# Side-chain swaps in a minibinder against a stage 0 sporulation protein A homolog

The target is a stage 0 sporulation protein A homolog from Oscillospiraceae.

Target sequence: MEILLVDDERLARACTQSMLEEILSGVEVRFHHASTAAQALEWLEDRGAPDLAIVDYKMPKCSGLELVERAGPCCPGTVWVLLSGYDLADERSRIEAAGVRFTLSKPAGVEEFSTVVSHIWGNGGAMP

Starting binder: QLNPGEPITPEQIAEYRRRFADGKHSAAEILAALQEVLDYYDPDNDDDFELVVFIHKRYLKALRA

Predicted complex (target, then binder):
């Protein structure tokens, strides 16, 4: 399982990884980190699409929503999760059109990420 | 133990690591320590970063117990 974490704050990425490791205990997972949308796009070009991408909405120069809009067409099997500290009601149509599967309010914890994981892999597939 | 307005010292880091090494603390106790350290966290300081990650992992394990 390949997971991409995109956030300009390294602590946020590290904490998200630690939470997903607890939730996915016993599953072989590889985590990839990007601190900017440009780094994420470069990784996607070189390595192909992850199974799950957790993307922070507010990042310098290129927002997480802009990243998903640019990368989504080339990643049809990727589940996109957008993290935001803002109310995104005005962005709802754009978020849906970009193919974002989940939006989570910051701070997101183990319960919120557990819900995302259960929707992705709980729909009749056995975990490895 | 933390000094307002000052960076977290190597001695303080070692104390946190000893305190939470053995898994004998409740999730609430570990969360309180995590919040305290985050008030002093410098995002550019690698030692601060490593300490927060360490305590956060202990917190997650305590939640699971």
């Amino acid at each position: 399982m390949e997971i991409l974490l995109v956030d300009d704050e390294r602590l946020a990425r590290a904490c998200t990884q630690s939470m997903l490791e607890e939730i996915l205990s016993g599953v072989e997972v590889r985590f990839h980190h990007a601190s900017t949308a440009a780094q994420a796009l470069e990784w996607l070009e070189d390595r192909g699409a992850p199974d799950l991408a957790i993307v922070d909405y507010k990042m310098p120069k290129c927002s997480g929503l802009e990243l998903v809009e640019r990368a989504g067409p080339c990643c049809p099997g990727t589940v996109w999760v957008l993290l935001s500290g803002y109310d995104l009601a005005d962005e709802r149509s754009r978020i849906e059109a970009a193919g974002v599967r989940f939006t989570l309010s910051k701070p997101a914890g183990v319960e919120e990420f557990s819900t995302v994981v259960s929707h992705i892999w709980g729909n009749g597939g056995a975990m490895p | 133990q933390l000094n307002p307005g000052e960076p977290i010292t190597p001695e303080q880091i070692a104390e946190y690591r000893r305190r939470f090494a053995d898994g004998k603390h409740s999730a609430a106790e570990i969360l309180a320590a995590l919040q305290e350290v985050l008030d002093y966290y410098d995002p550019d300081n690698d030692d601060d970063f490593e300490l927060v990650v360490f305590i956060h992992k202990r917190y997650l394990k305590a939640l699971r117990a």

Nothing here has been tested at the bench: all structures and effects on binding are computed predictions.

## 1. P43K+D44E

Once P43K+D44E is introduced, the binder is predicted to become much weaker than the starting design, the first incumbent. In the binder's loop, P43 originally makes a backbone hydrogen bond to target R10, which D44 only grazes. The candidate cannot be placed reliably; lysine may repel the arginine, or losing proline may loosen the loop.

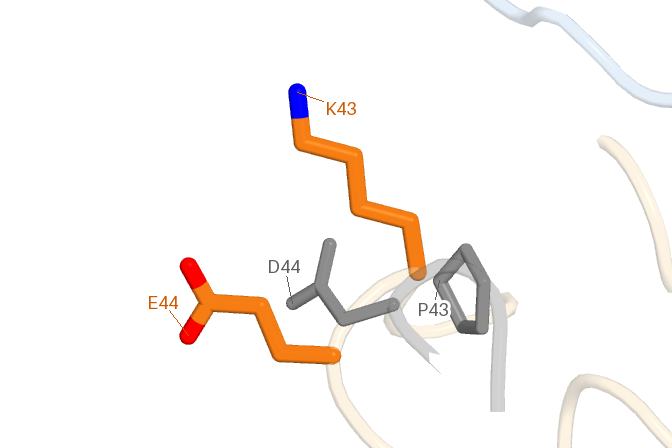
P43K+D44E, with no target residue near enough to draw; close-ups show old side chains in gray, new ones in orange and target residues in blue. In every panel, a dashed line is a polar contact in that particular model; the discussion ignores those that don't recur across predictions.

## 2. V53T+H56N+K61A

The binder with V53T+H56N+K61A is predicted to underperform the incumbent badly. On helix 3, H56 rests against target C15, while V53 brushes target L11 and A14, and K61 brushes target E22. No dependable pose emerges, perhaps because smaller or more polar side chains cover this surface poorly.

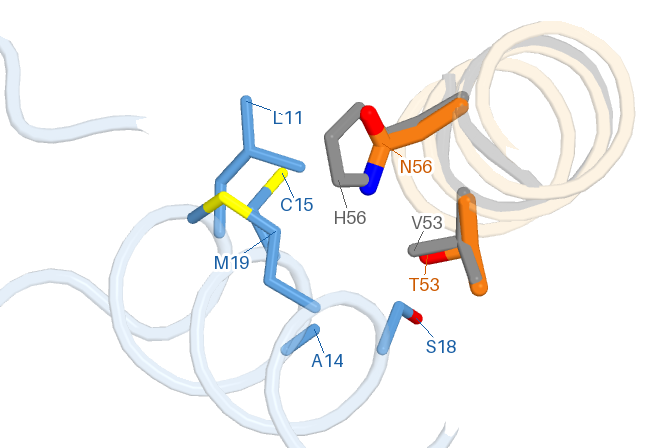
H56N+V53T laid onto the earlier pose, near target L11, A14, C15, S18 and M19.

## 3. E6G+R64M

This candidate carries E6G+R64M and is expected to outperform the incumbent in binding the target. At the end of helix 3, R64's salt bridge to target E22 gives way to M64 nestling against target E22, I23 and V110, while binder K61 now pairs with E22. Position 6 makes no lasting contact, so the added nonpolar packing is the likelier, though unisolated, cause. Both swaps are kept.

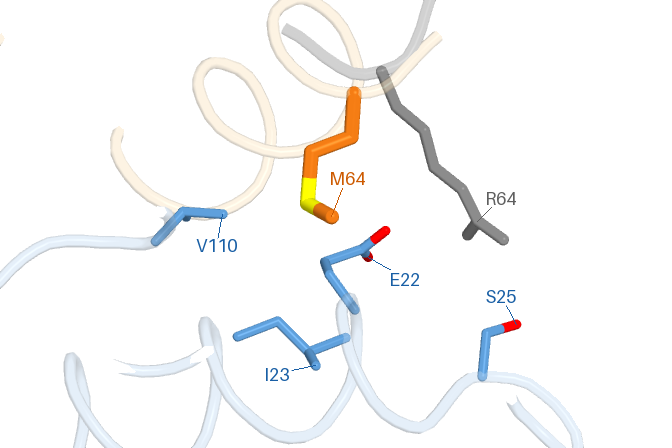
R64M beside target E22, I23, S25 and V110.

## 4. R58Q+M64R

With R58Q+M64R introduced, predicted binding becomes much weaker. Position 58 stays off the interface. R64 regains its salt bridge to target E22 but gives up target I23 and V110, and binder K61 loses its own bridge. Arginine appears to displace one charge pair with another while sacrificing hydrophobic contact.

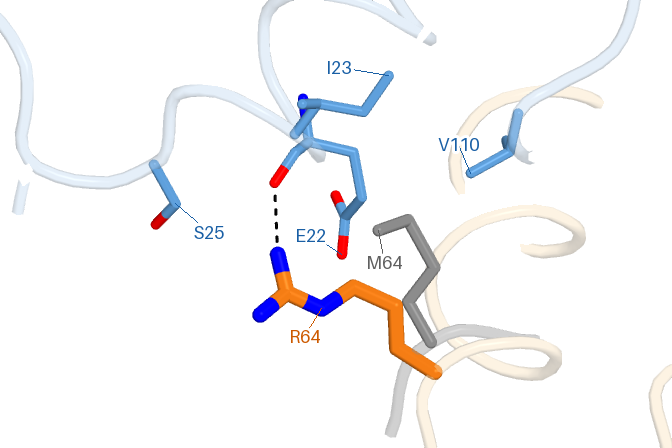
M64R beside target E22, I23, S25 and V110.

## 5. V52I+V53M

The binder with V52I+V53M falls short of the incumbent in the predictions. I52 keeps valine's contact with target L11, and M53 presses onto target A14 and C15. However, binder P43 loses its hydrogen bond to target R10, and binder K57 leaves target S18, suggesting that the extra bulk shifts the binder.

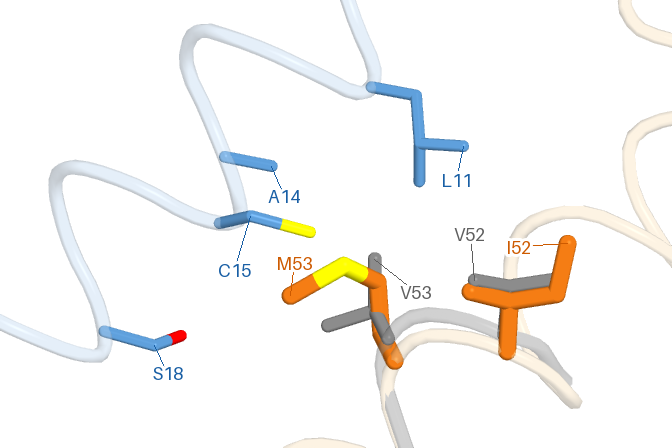
V53M+V52I near target L11, A14, C15 and S18.

## 6. F49Y+K57D+K61Y

Carrying F49Y+K57D+K61Y, the binder is expected to bind far less well than the incumbent. The swaps affect three helix 3 contacts: F49 with target R10, L11 and A14, K57 with target S18, and K61 with target E22. The docking becomes uncertain. Replacing two lysines near an acidic target patch could be costly, as could burying tyrosine's hydroxyl.

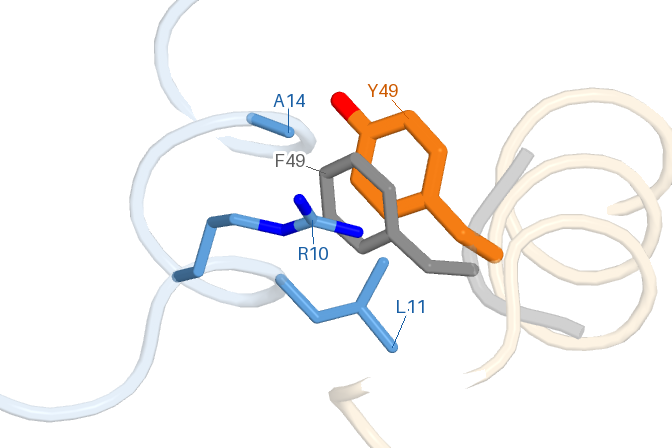
F49Y beside target R10, L11 and A14.

## 7. E15Q+D39P+V52I

Once E15Q+D39P+V52I is introduced, the binder becomes tighter in the model. Binder positions 15 and 39, on helices 1 and 2, have no persistent target contact, and I52 meets target L11 as valine does. These contacts do not explain the gain. All three swaps pass into the new incumbent.

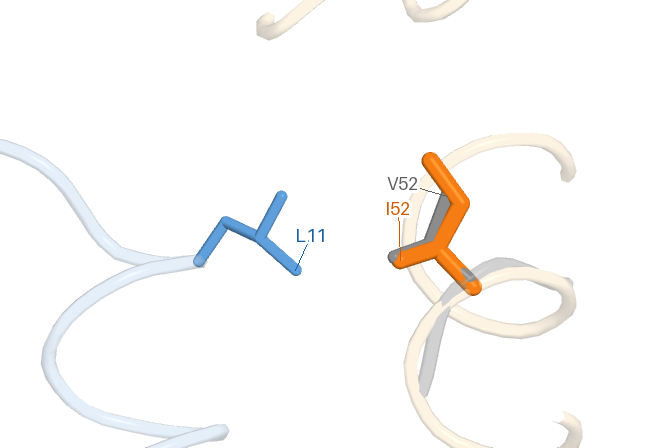
V52I beside target L11.

## 8. P43D+D44K+I55L

The binder with P43D+D44K+I55L roughly matches the incumbent in predicted binding and is not adopted. D43 retains the backbone hydrogen bond to target R10 and adds a salt bridge. K44 still only skims R10, and L55 stays clear of the target. The incumbent's contact between binder L63 and target V110 disappears, possibly offsetting the new bridge.

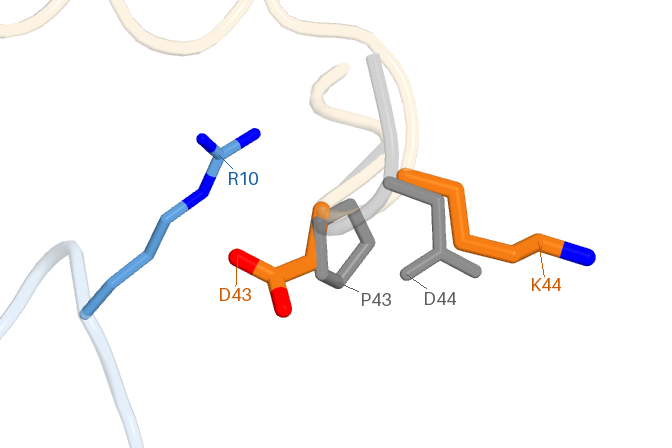
P43D+D44K beside target R10.

## 9. L38K+Y41W+D44L

This candidate, carrying L38K+Y41W+D44L, is predicted to trail the incumbent by a wide margin. Beforehand, loop residue Y41 leans on target L11, with L38 of helix 2 at the edge of that contact and D44 grazing target R10. No reliable complex is modelled afterwards. A charge and a larger ring may both fit poorly around the leucine.

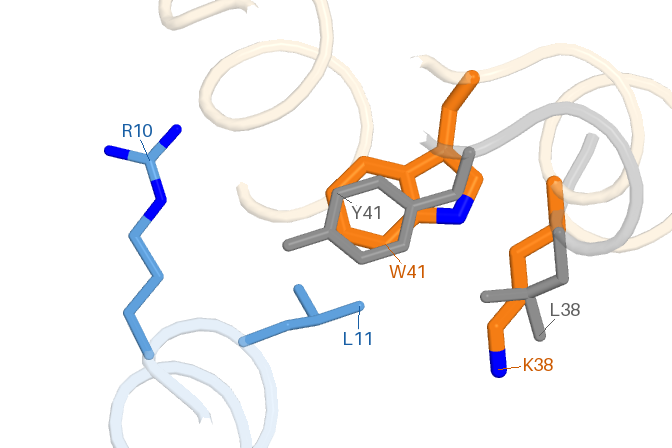
Y41W+L38K near target R10 and L11.

## 10. A32E+P43D

With A32E+P43D introduced, the binder is predicted to be neither tighter nor weaker, and the incumbent stays. Position 32, on helix 2, does not engage the target. D43 again adds a salt bridge to the backbone bond with target R10, without evident benefit, perhaps because exposed charges are already well solvated.

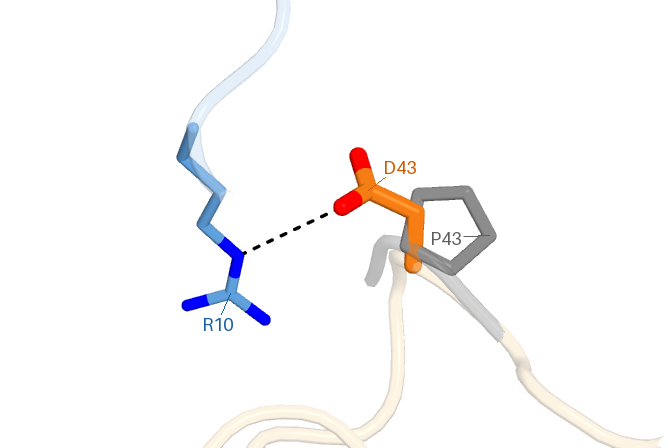
P43D beside target R10.

## 11. F49R+K57R+L60V

The binder with F49R+K57R+L60V is predicted to do far worse than the incumbent, and its placement is unresolved. Arginine replaces the ring that lies across target R10, L11 and A14, plausibly bringing like charges together. Valine shortens the side chain spanning target S18, M19 and E22, whereas K57R, by target S18, conserves charge.

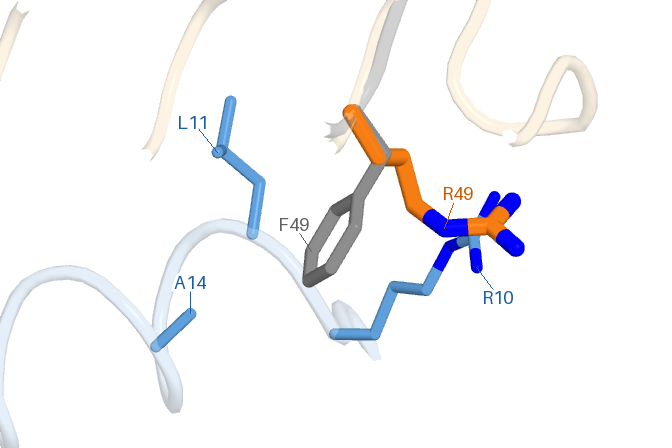
F49R laid onto the earlier pose, near target R10, L11 and A14.

## 12. F49M+L60I

Carrying F49M+L60I, the binder greatly underperforms the incumbent in modelled binding. M49 loses target A14, I60 loses target S18, and binder L63 leaves target V110. Binder H56 gains a hydrogen bond to target S18, K57 a salt bridge to target E21, and K61 packing against target E22. These apparently cannot compensate, suggesting that shape matters as well as hydrophobicity at 49 and 60.

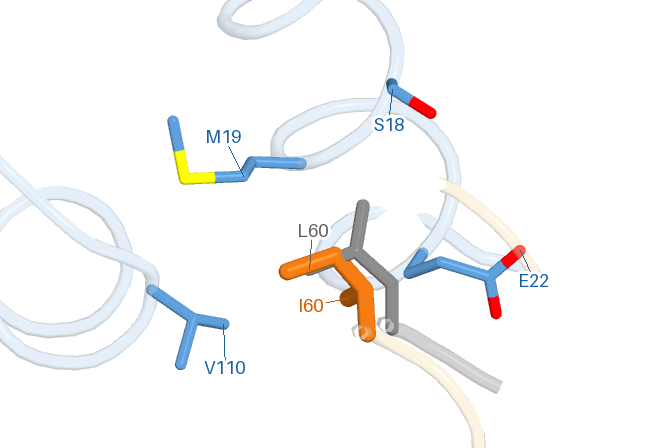
L60I near target S18, M19, E22 and V110.

## 13. F49I+H56Y

Once F49I+H56Y is introduced, the computed binding weakens. I49 holds only target L11, releasing R10 and A14, and binder L63 parts from target V110. Y56 extends from target C15 to S18 and M19, and binder K57 bridges to target E21. Losing phenylalanine's broad face may outweigh these additions.

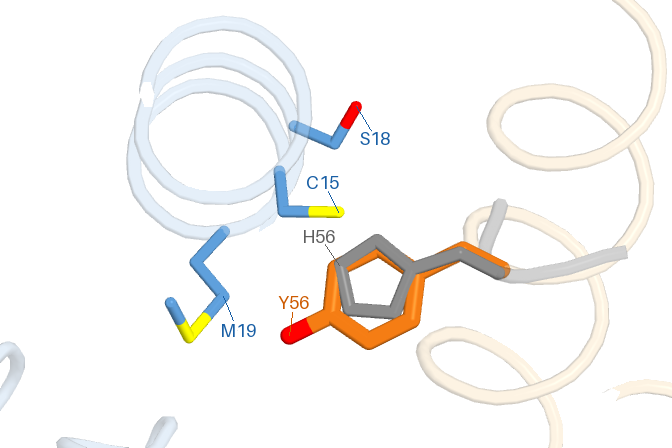
H56Y beside target C15, S18 and M19.

## 14. L38I+K57E+L63I

The binder with L38I+K57E+L63I is expected to lag behind the incumbent. I38 loses leucine's slight contact with target L11, and I63 retreats to the fringe of target V110. E57 exchanges packing against target S18 for a hydrogen bond, but its negative charge may be unwelcome near target E21.

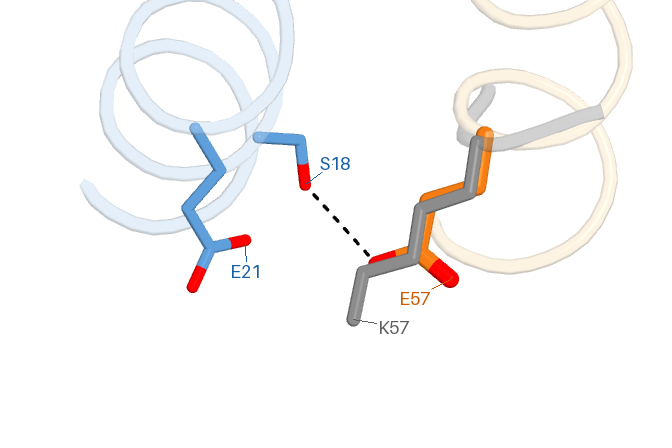
K57E near target S18 and E21.

## 15. D44N+I52Q+L63F

This candidate carries D44N+I52Q+L63F and is predicted to bind much more weakly than the incumbent. The partners are unchanged: N44 grazes target R10, Q52 meets target L11, and F63 meets target V110. The contacts alone offer no explanation, although a polar amide against leucine is a plausible liability.

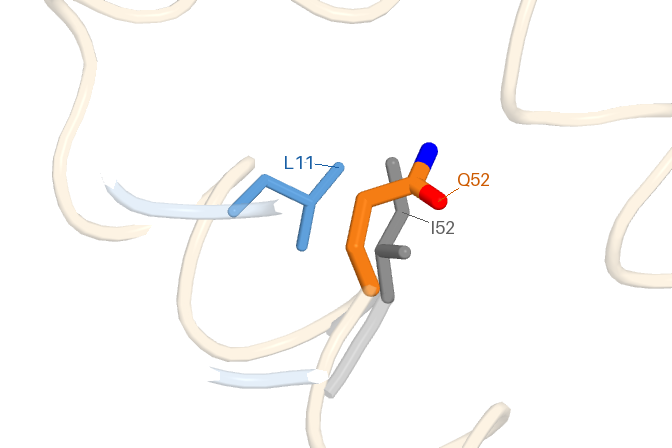
I52Q beside target L11.

## 16. D44K+H56N+M64R

With D44K+H56N+M64R introduced, predicted affinity drops sharply. K44 remains marginal to target R10, N56 trades a firm contact with target C15 for glancing ones with C15 and S18, and R64 touches only target E22. Binder L63 also leaves target V110, so the loss probably reflects thinner packing along helix 3.

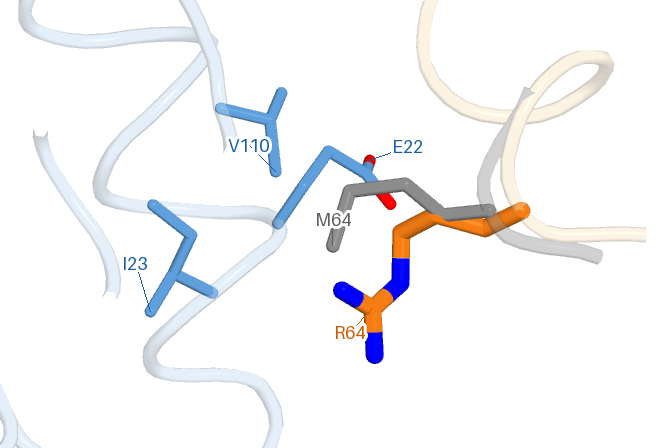
M64R near target E22, I23 and V110.

## 17. P43D+D48L+I52V

The binder with P43D+D48L+I52V is predicted to outbind the incumbent, and all three swaps are kept. D43 adds its salt bridge to target R10, V52 still meets target L11, and binder L63 releases target V110. L48 makes no sustained target contact but might stabilize helix 3. Since earlier candidates with P43D only tie, the bridge alone is an unconvincing explanation.

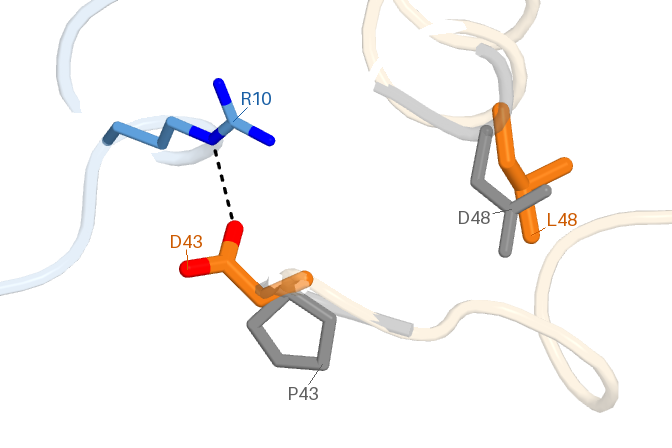
P43D+D48L near target R10.

## 18. D43E+H56F+M64R

Carrying D43E+H56F+M64R, the binder underperforms the incumbent in predicted binding. The longer E43 keeps the backbone bond to target R10 but loses the salt bridge. F56 spreads from target C15 to S18 and M19. R64 forms a salt bridge and a hydrogen bond with target E22, yet abandons target I23 and V110 while binder K61 loses its bridge, which again looks a poor exchange.

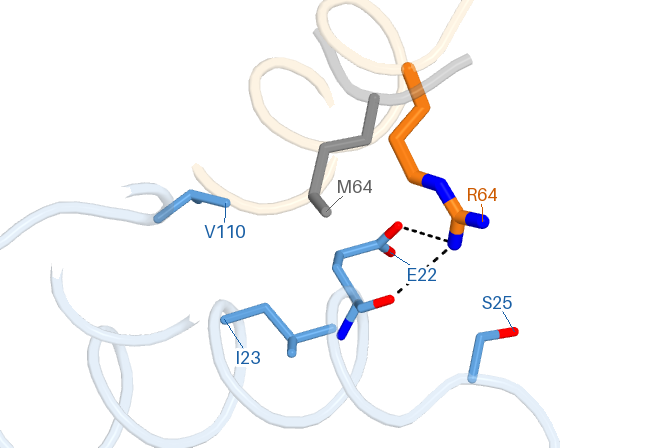
M64R beside target E22, I23, S25 and V110.

## 19. L38V+F49A+L60I

Once L38V+F49A+L60I is introduced, the binder is predicted to become far weaker, with no trustworthy binding geometry. Alanine removes the ring covering target R10, L11 and A14, valine shortens a residue bordering L11, and isoleucine reshapes the contact with target S18, M19 and E22. Too little complementary surface probably remains.

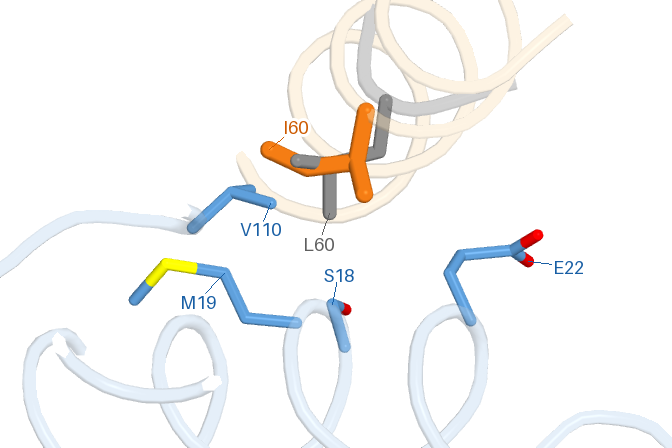
L60I near target S18, M19, E22 and V110.

## Final design and target preferences

Candidate 17 is the best overall and is predicted to bind far better than the start, with a confidently modelled interface. Its net swaps are E6G+E15Q+D39P+P43D+D48L+R64M.

Final binder: QLNPGGPITPEQIAQYRRRFADGKHSAAEILAALQEVLPYYDDDNDDLFELVVFIHKRYLKALMA

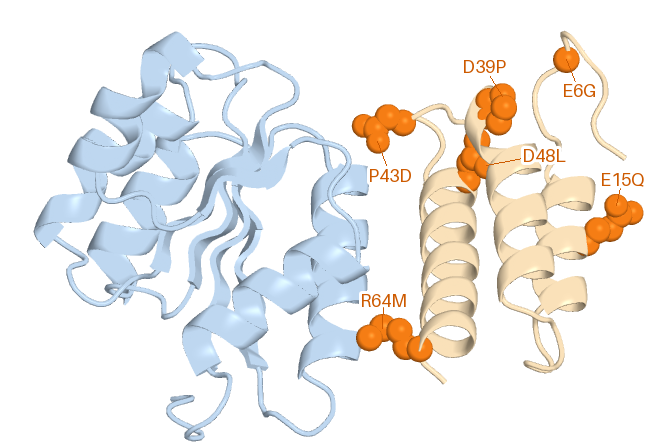
The final complex, with the target in pale blue, the binder in pale orange and side chains that differ from the start as orange spheres.

The predictions favor a largely nonpolar face on helix 3 with charged partners at its ends, although every candidate combines swaps, so individual preferences are inferred. Binder F49 covers target R10, L11 and A14, and L60 covers target S18, M19 and E22; every candidate replacing either fares worse. Target L11 also takes Y41 and a small aliphatic residue, valine or isoleucine, at 52. Target C15 is served by H56, and larger rings there add contacts without rescuing their candidates. At 64, methionine is favored over arginine, reaching target I23 and V110.

Among the charges, binder D46 pairs with target R10, and D43 can join it, though proline there does about as well. Binder K57 lies against target S18, and K61 pairs with target E22. The predictions argue against positive charge at 43 or 49, acids at 57, polar amides at 52 or 56, and extra salt bridges gained at the expense of hydrophobic packing.